User: The target is a NUDIX hydrolase from Bacillales, and the binder is a nanobody, each numbered sequentially along its chain.

Target: MERVDVVYALIYDDTNGKILMVGNKRENGSEWSLPGGARESGETLEQAVIRETFEETGLTVKIENLFAINEKFFPRAHAVIFTFVARIVGGEISIQDQNEITNISWINIKEAEKIMFYFPNGVQNLLKKGLVAPYYFQTK

Starting nanobody: QVQLQESGGGLVQAGGSLRLSCAASGSDVSKHIMGWYRQAPGKQREFVAISGSDSTLYAGSVKGRFTISRDNAKNTVYLQMNSLEPEDTAVYYCNVKKSGQDYWGQGTQVTVSA

The predicted pose of the binder on its target:
């Protein structure tokens, strides 16, 4: 069973109550998710989420804090999933990975919660509680 | 399956320039993310530059000195490297992301002498 690290960027427009999401190409249409994907060998989690967000949305982001960690066993993989709160620091929304991404949209948080049904008590509640965990790369 | 062939590496003095090329064959890569990575001896492979459909992303250490570009008609990606420094010495690898997987070339050596 292969361990896989997955990263996601939670980019929340607090003023308008929206979360940035991407449509992923699937055989029978599109599947919405947060921008993100698998960490590559040699990347930190921060590097991975910045790279994946650019590849899928054209945006450059800075991570602010860890939002959630969840795990899931698949038949061939043990996924550990790191979701970071992220802030846009550059770029303009544009599909960079035209092979895999069909759409980019700001989704109303109530609709986004239906898509991300796997967060208990919903994304809004977690954001309002203000619980933060630091992320840092240890250099010493 | 897609195959990548890097070229253009070599020995250059600090302050000099090189242009790397990566020709893709076996598949059209015009709609895919392509990029350049590098690996110095004893270090992990690190990101250098990525080209998307209309935008690019650079590592901070090379921004302003390196330029990634594409020629989709030739199925080729380039890396123009200017103002080279000894710390740029590494094997440079071309990469394409296709169907959820990374494909890599064999690498081309770049050596920058003081």
């Amino acid at each position: 069973m292969e361990r896989v690290d997955v990263v996601y960027a939670l980019i929340y427009d607090d003023t308008n109550g929206k979360i940035l999401m991407v449509g992923n190409k699937r055989e029978n249409g599109s599947e919405w998710s947060l921008p993100g994907g698998a960490r590559e060998s040699g990347e930190t989690l921060e590097q991975a989420v910045i790279r994946e967000t650019f590849e899928e949305t054209g945006l450059t982001v800075k991570i602010e804090n860890l939002f959630a960690i969840n795990e899931k066993f698949f038949p061939r993989a043990h996924a550990v999933i790191f979701t970071f709160v992220a802030r846009i620091v550059g770029g303009e929304i544009s599909i960079q990975d035209q092979n895999e991404i069909t759409n980019i949209s700001w989704i109303n948080i109530k609709e986004a919660e239906k898509i991300m049904f796997y967060f208990p008590n919903g994304v809004q509640n977690l954001l309002k509680k203000g619980l933060v965990a630091p992320y840092y790369f240890q250099t010493k | 399956q897609v195959q990548l062939q890097e070229s253009g590496g070599g020995l250059v003095q600090a302050g000099g320039s090189l242009r790397l090329s990566c020709a893709a064959s076996g598949s059209d890569v015009s709609k895919h993310i392509m990029g350049w990575y590098r690996q110095a001896p004893g270090k992990q492979r690190e990101f250098v530059a990525i080209s998307g459909s209309d935008s690019t992303l650079y590592a901070g250490s090379v921004k302003g000195r390196f330029t990634i570009s594409r020629d989709n008609a030739k199925n080729t990606v380039y890396l123009q490297m200017n103002s080279l420094e000894p710390e740029d010495t590494a094997v440079y690898y071309c990469n394409v992301k296709k169907s959820g997987q990374d494909y890599w070339g064999q690498g081309t050596q770049v050596t920058v002498s003081a």

Advisor: Every structure and binding effect discussed here is a prediction, and nothing has been measured.

User: Is the effect of isoleucine in place of the binder's Ser53 positive, negative, or null?

Advisor: Strongly negative, by prediction. This CDR2 serine hydrogen-bonds to the target's loop at Ile95 and Gln96 and rests against Gln98. The variant has no reliable pose, perhaps because the starting design depends on the hydroxyl that isoleucine lacks.

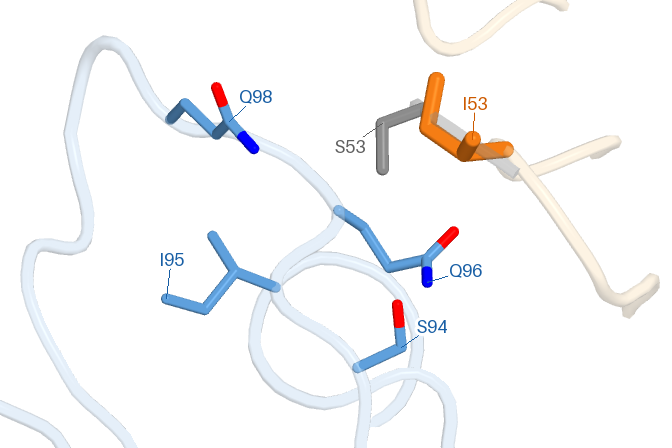
Isoleucine in place of Ser53 near target Ile95, Gln96 and Gln98, with the old side chain gray, the new orange and the target blue. Only one of the repeated predictions is pictured each time, with dashes for its possible hydrogen bonds; a bond that most other predictions lack is treated as absent in the text.

User: What's the likely effect of glutamate in place of Gly52, alanine in place of Ser53 and aspartate in place of Ser55?

Advisor: Likely a large loss in binding, with no dependable pose. Gly52 grazes the target's Phe54 and Gln96, and both serines bond to Gln96. Adding two acids to an already acidic site may be costly, but no swap is isolated.

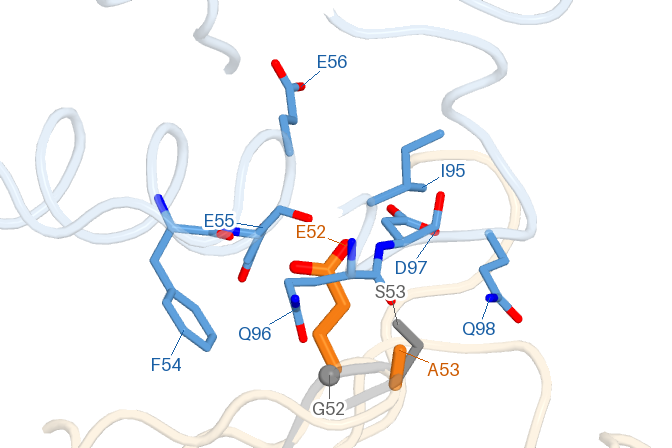
Glu52 and Ala53, overlaid on the earlier pose, near target Phe54, Glu55 and Gln96.

User: Tell me whether valine in place of Leu57 affects binding.

Advisor: It seems to: predicted binding weakens sharply, and the pose becomes uncertain. Leu57, in CDR2, lies against Phe54 on the target's helix. Valine is also hydrophobic but shorter, and may cover that ring poorly.

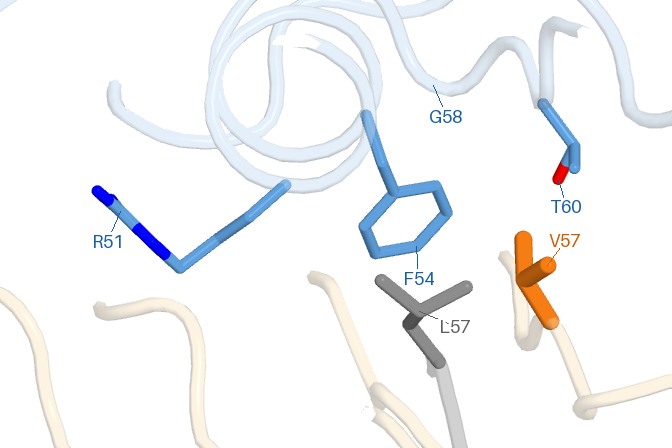
Valine in place of Leu57, near target Arg51 and Phe54.

User: Would isoleucine in place of Ser53, lysine in place of Asp54 and arginine in place of Asp102 be a step backward?

Advisor: No, a predicted step forward, and this becomes the incumbent. In CDR3, Asp102 sits near the like-charged target Glu40, whereas arginine forms salt bridges with Glu40 and Glu55, despite nearby Arg51. Lys54 gives up hydrogen bonds to the target's Ser94 and Gln96 and leans on Glu92 and Ser94. Ile53 keeps a backbone bond to Gln96, while CDR1 loses its bonds to Gln98 and Asn99. Since Ile53 alone does badly, the charge reversals plausibly drive the gain, though their shares are unknown.

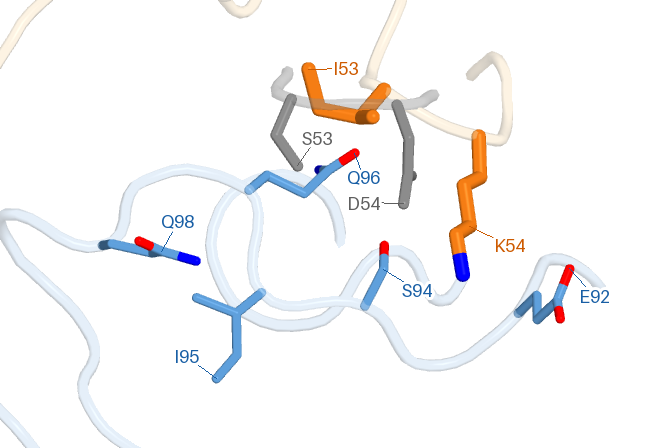
Ile53 and Lys54 beside target Glu92, Ser94 and Gln96.

User: Good or bad for binding: aspartate in place of Ile50, tyrosine in place of Ser99 and asparagine in place of Gly100?

Advisor: Very bad, in the prediction, and no credible pose emerges. The binder's Ile50, in CDR2, nestles against target Arg51 and Phe54, while Ser99 and Gly100 in CDR3 bond to target Asn99 and Asp97. A charge in that hydrophobic contact is one suspect among three.

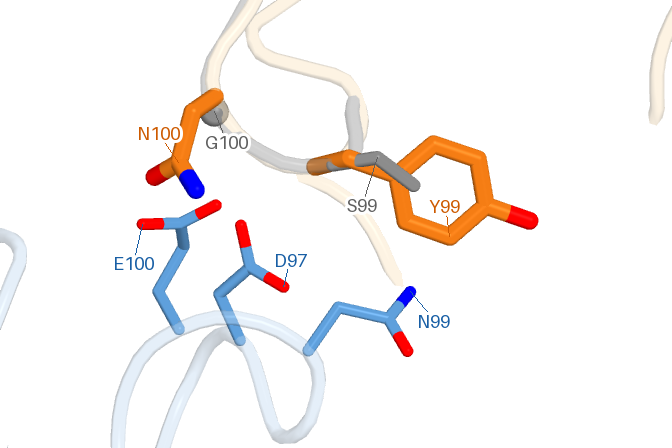
Tyr99 and Asn100, overlaid on the earlier pose, near target Asp97, Asn99 and Glu100.

User: Is the effect of serine in place of Ile53, glycine in place of Ser55 and arginine in place of Lys97 positive, negative, or null?

Advisor: Negative, as modelled. Ser53 regains its bond to the target's Ile95, and Arg97 in CDR3 adds a salt bridge with Glu52 to the one with Glu55. However, Leu57 loses the target's Ile50, and the binder's Ser99 and Gly100 lose their hydrogen bonds. New polar contacts do not guarantee a gain.

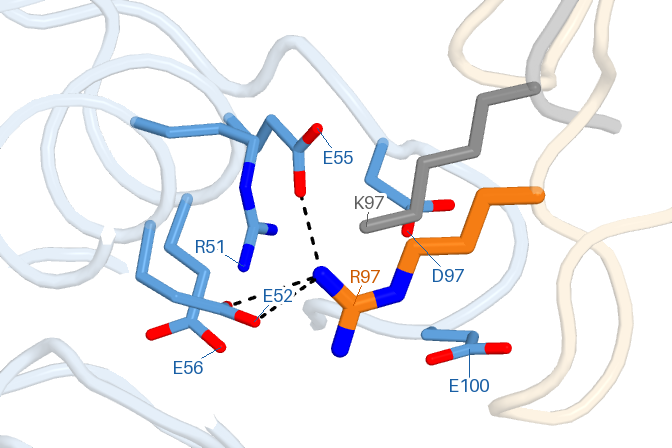
Arginine in place of Lys97, near target Arg51, Glu52 and Glu55.

User: What's the likely effect of glycine in place of Ser55 alone?

Advisor: Likely a gain in binding, making this the incumbent. Serine's hydrogen bond to the backbone of target Gly58 goes, and glycine only brushes Phe54, but neighboring Lys54 gains a backbone bond to Gln96. Glycine's flexibility may let CDR2 settle better. The previous loss therefore probably involves Ser53, Arg97 or both.

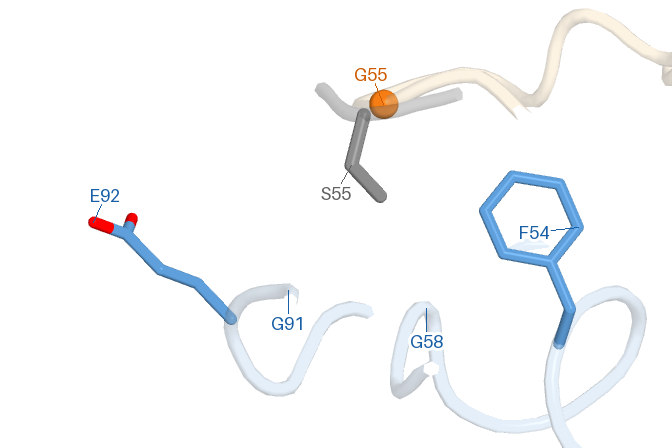
Glycine in place of Ser55, near target Phe54 and Gly58.

User: Tell me whether arginine in place of Gly55 affects binding.

Advisor: It seems to: computed binding weakens greatly. Arginine reaches the target's Phe54, Gly58, Gly91 and Gln96, but the binder's Lys54 loses touch with Ser94. Despite the added contacts, bulk here may disturb how the loop sits.

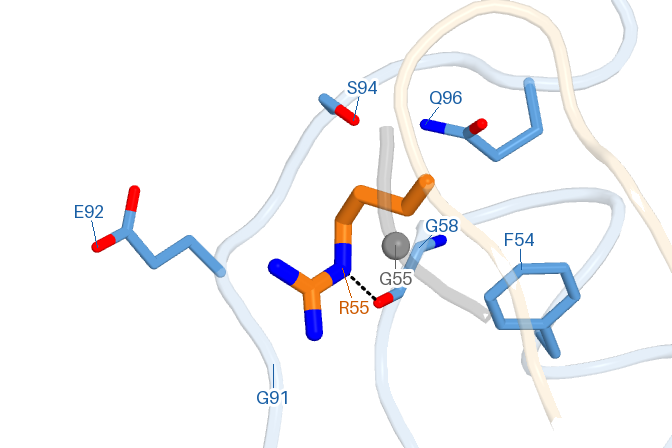
Arginine in place of Gly55, among target Phe54, Gly58, Gly91 and Gln96.

User: Would leucine in place of Ile50, methionine in place of Leu57 and arginine in place of Ser99 be a step backward?

Advisor: No, more like standing still in the prediction, so the incumbent stays. Leu50 keeps the target's Arg51 and Phe54 and adds Glu55, while Met57 keeps the target's Ile50 and Phe54 and adds Arg51. Arg99 hardly reaches the target. Similarly sized hydrophobic side chains appear to do the same job.

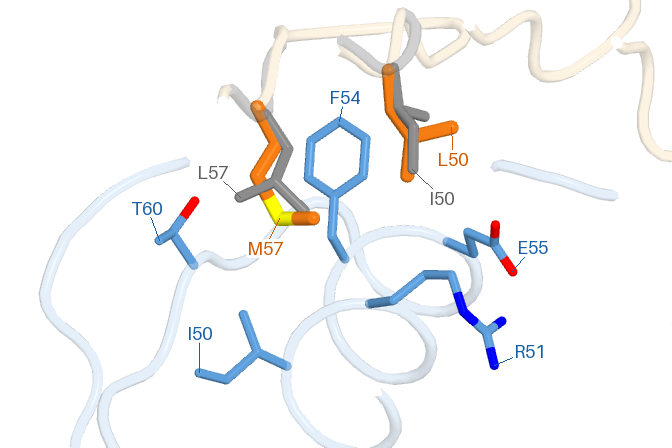
Leu50 and Met57 against target Ile50, Arg51, Phe54 and Glu55.

User: Good or bad for binding: histidine in place of Ile53, arginine in place of Ser99 and asparagine in place of Gly100?

Advisor: Bad, according to the prediction. His53 keeps contact with the target's Gln96 and adds a hydrogen bond to Gln98, but Lys54 slips off Ser94. Positions 99 and 100 remain at the fringe. The contacts don't single out a cause.

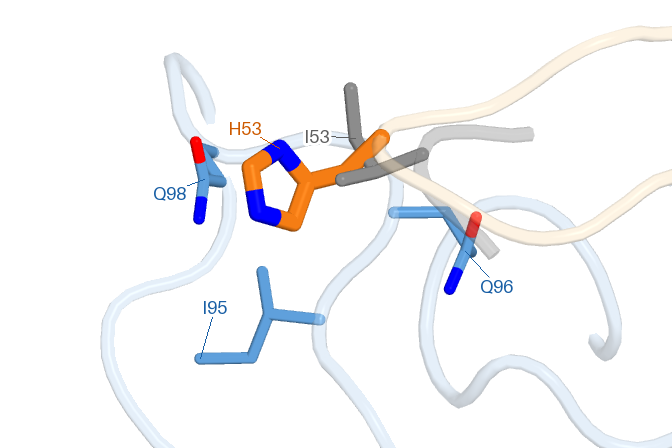
Histidine in place of Ile53, near target Gln96 and Gln98.

User: Is the effect of tryptophan in place of Ile50, histidine in place of Lys54 and leucine in place of Ser99 positive, negative, or null?

Advisor: Predicted to be strongly negative. All three keep their predecessors' partners, though the framework's Gln44 loses target Gly42. Tryptophan's bulk or the loss of lysine's charge could matter, but the contacts explain little.

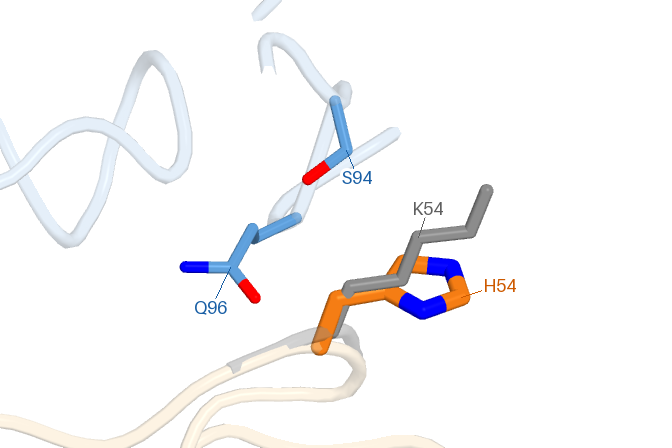
Histidine in place of Lys54, near target Ser94 and Gln96.

User: What's the likely effect of glycine in place of Ser99?

Advisor: Likely no real change in binding. The serine only skims the target's Asn99 and Glu100, and glycine still skims Asn99, so this side chain seems to contribute little.

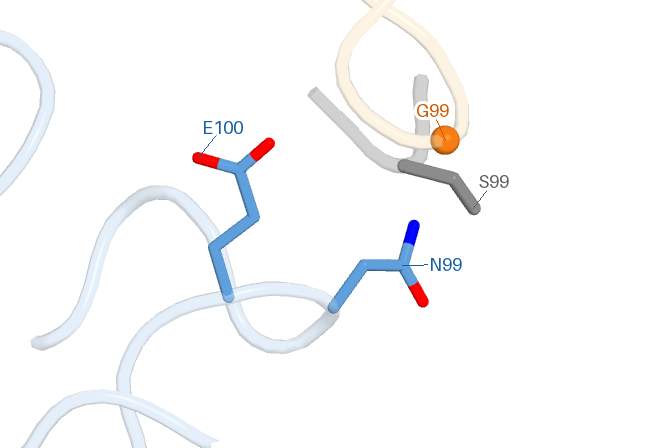
Glycine in place of Ser99, near target Asn99 and Glu100.

User: Tell me whether threonine in place of Ile33, tyrosine in place of Lys54 and threonine in place of Arg102 affect binding.

Advisor: They seem to: predicted binding drops steeply, leaving no trustworthy pose. Ile33, in CDR1, rests on the target's Glu55 and Gln96, Lys54 on Ser94, and Arg102 pairs with Glu40 and Glu55. Removing two positive charges and a hydrophobic contact together plausibly costs too much.

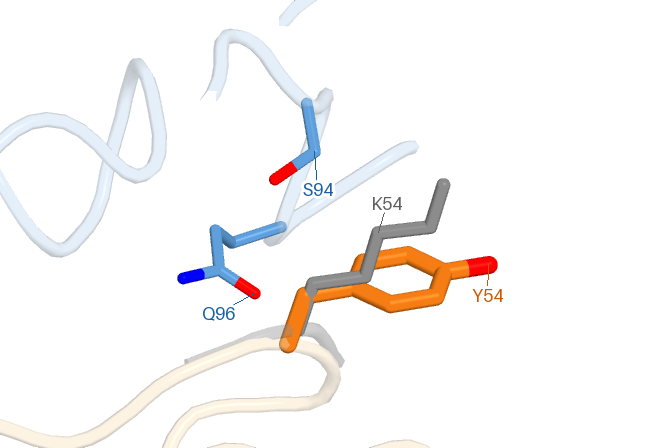
Tyrosine in place of Lys54, near target Ser94 and Gln96.

User: Would threonine in place of Leu57 be a step backward?

Advisor: Yes, modelled binding worsens. Threonine still touches the target's Phe54 and gains a hydrogen bond to Thr60, but loses the target's Ile50. As with valine, a short, branched side chain seems a poor substitute for leucine's reach.

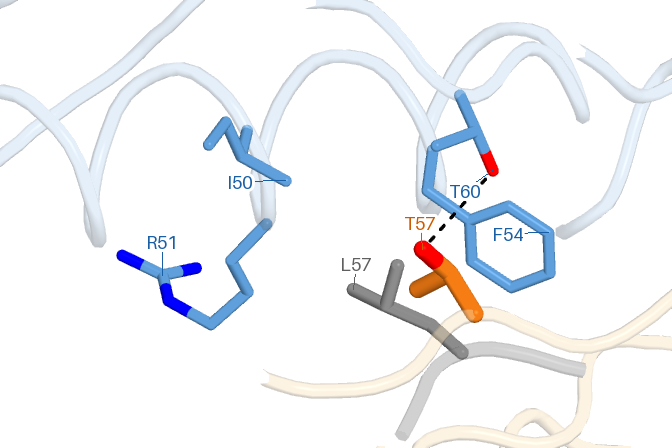
Threonine in place of Leu57, near target Ile50, Phe54 and Thr60.

User: Good or bad for binding: threonine in place of Ile50, arginine in place of Leu57 and glutamate in place of Ser99?

Advisor: Predicted to be very bad. Thr50 keeps the target's Phe54 but loses Arg51, Arg57 lays a charged side chain over the target's Ile50 and Phe54, and Glu99 makes a backbone bond to Glu100. Polarity on the hydrophobic patch is a plausible cause, though the swaps are not separated.

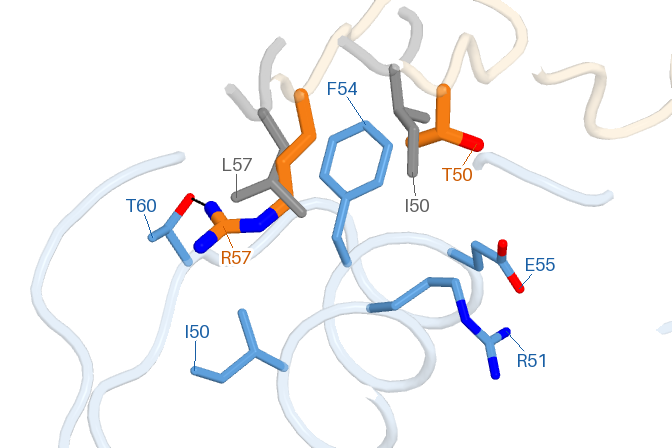
Thr50 and Arg57 near target Ile50, Arg51 and Phe54.

User: Is the effect of proline in place of Ile50 positive, negative, or null?

Advisor: Negative, by prediction. Isoleucine sits firmly on the target's Arg51 and Phe54, whereas proline scarcely meets them, and Lys54 loses Ser94. The framework's Phe47 picks up target Gln47 and Arg51, apparently without making up the difference.

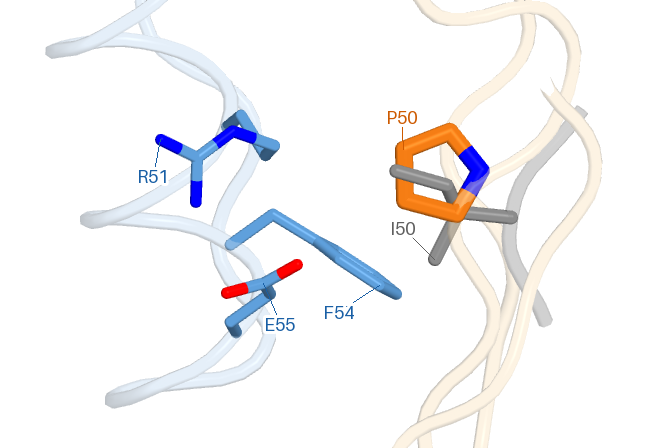
Proline in place of Ile50, near target Arg51, Phe54 and Glu55.

User: Which design comes out best, and what does this target want?

Advisor: The best carries Ile53, Lys54, Gly55 and Arg102. It is predicted to bind far better than the start, with moderate confidence in its interface.

Final nanobody: QVQLQESGGGLVQAGGSLRLSCAASGSDVSKHIMGWYRQAPGKQREFVAISGIKGTLYAGSVKGRFTISRDNAKNTVYLQMNSLEPEDTAVYYCNVKKSGQRYWGQGTQVTVSA

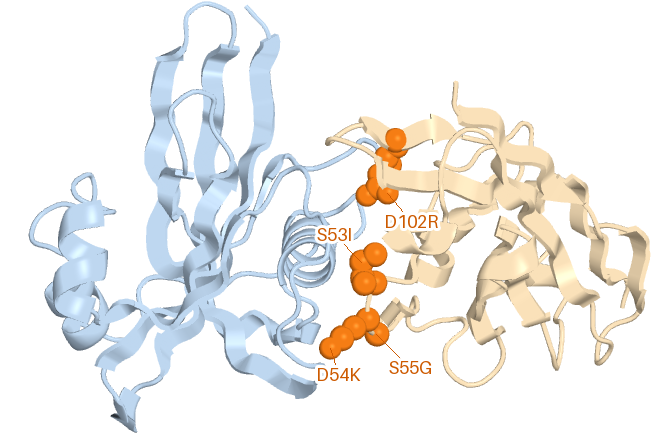
The final complex, with the target pale blue, the binder pale orange and the changed side chains as orange spheres.

The predictions favor medium-sized hydrophobic side chains over the target's Ile50, Arg51 and Phe54: isoleucine at binder position 50 and leucine at 57, with leucine and methionine tolerated there as a pair. They favor positive charge facing the target's Glu40 and Glu55, supplied by Arg102 and Lys97. Along the target's Ser94 and Gln96, they favor Lys54, Ile53 when accompanied by both charge reversals, and a flexible glycine at 55. Ile33 also lines the interface, while position 99 seems to matter little.

They disfavor bulk at 55, short side chains at 57 and proline at 50. On weaker evidence from combined swaps, they also disfavor added acids in CDR2 and polar or oversized residues on the hydrophobic patch.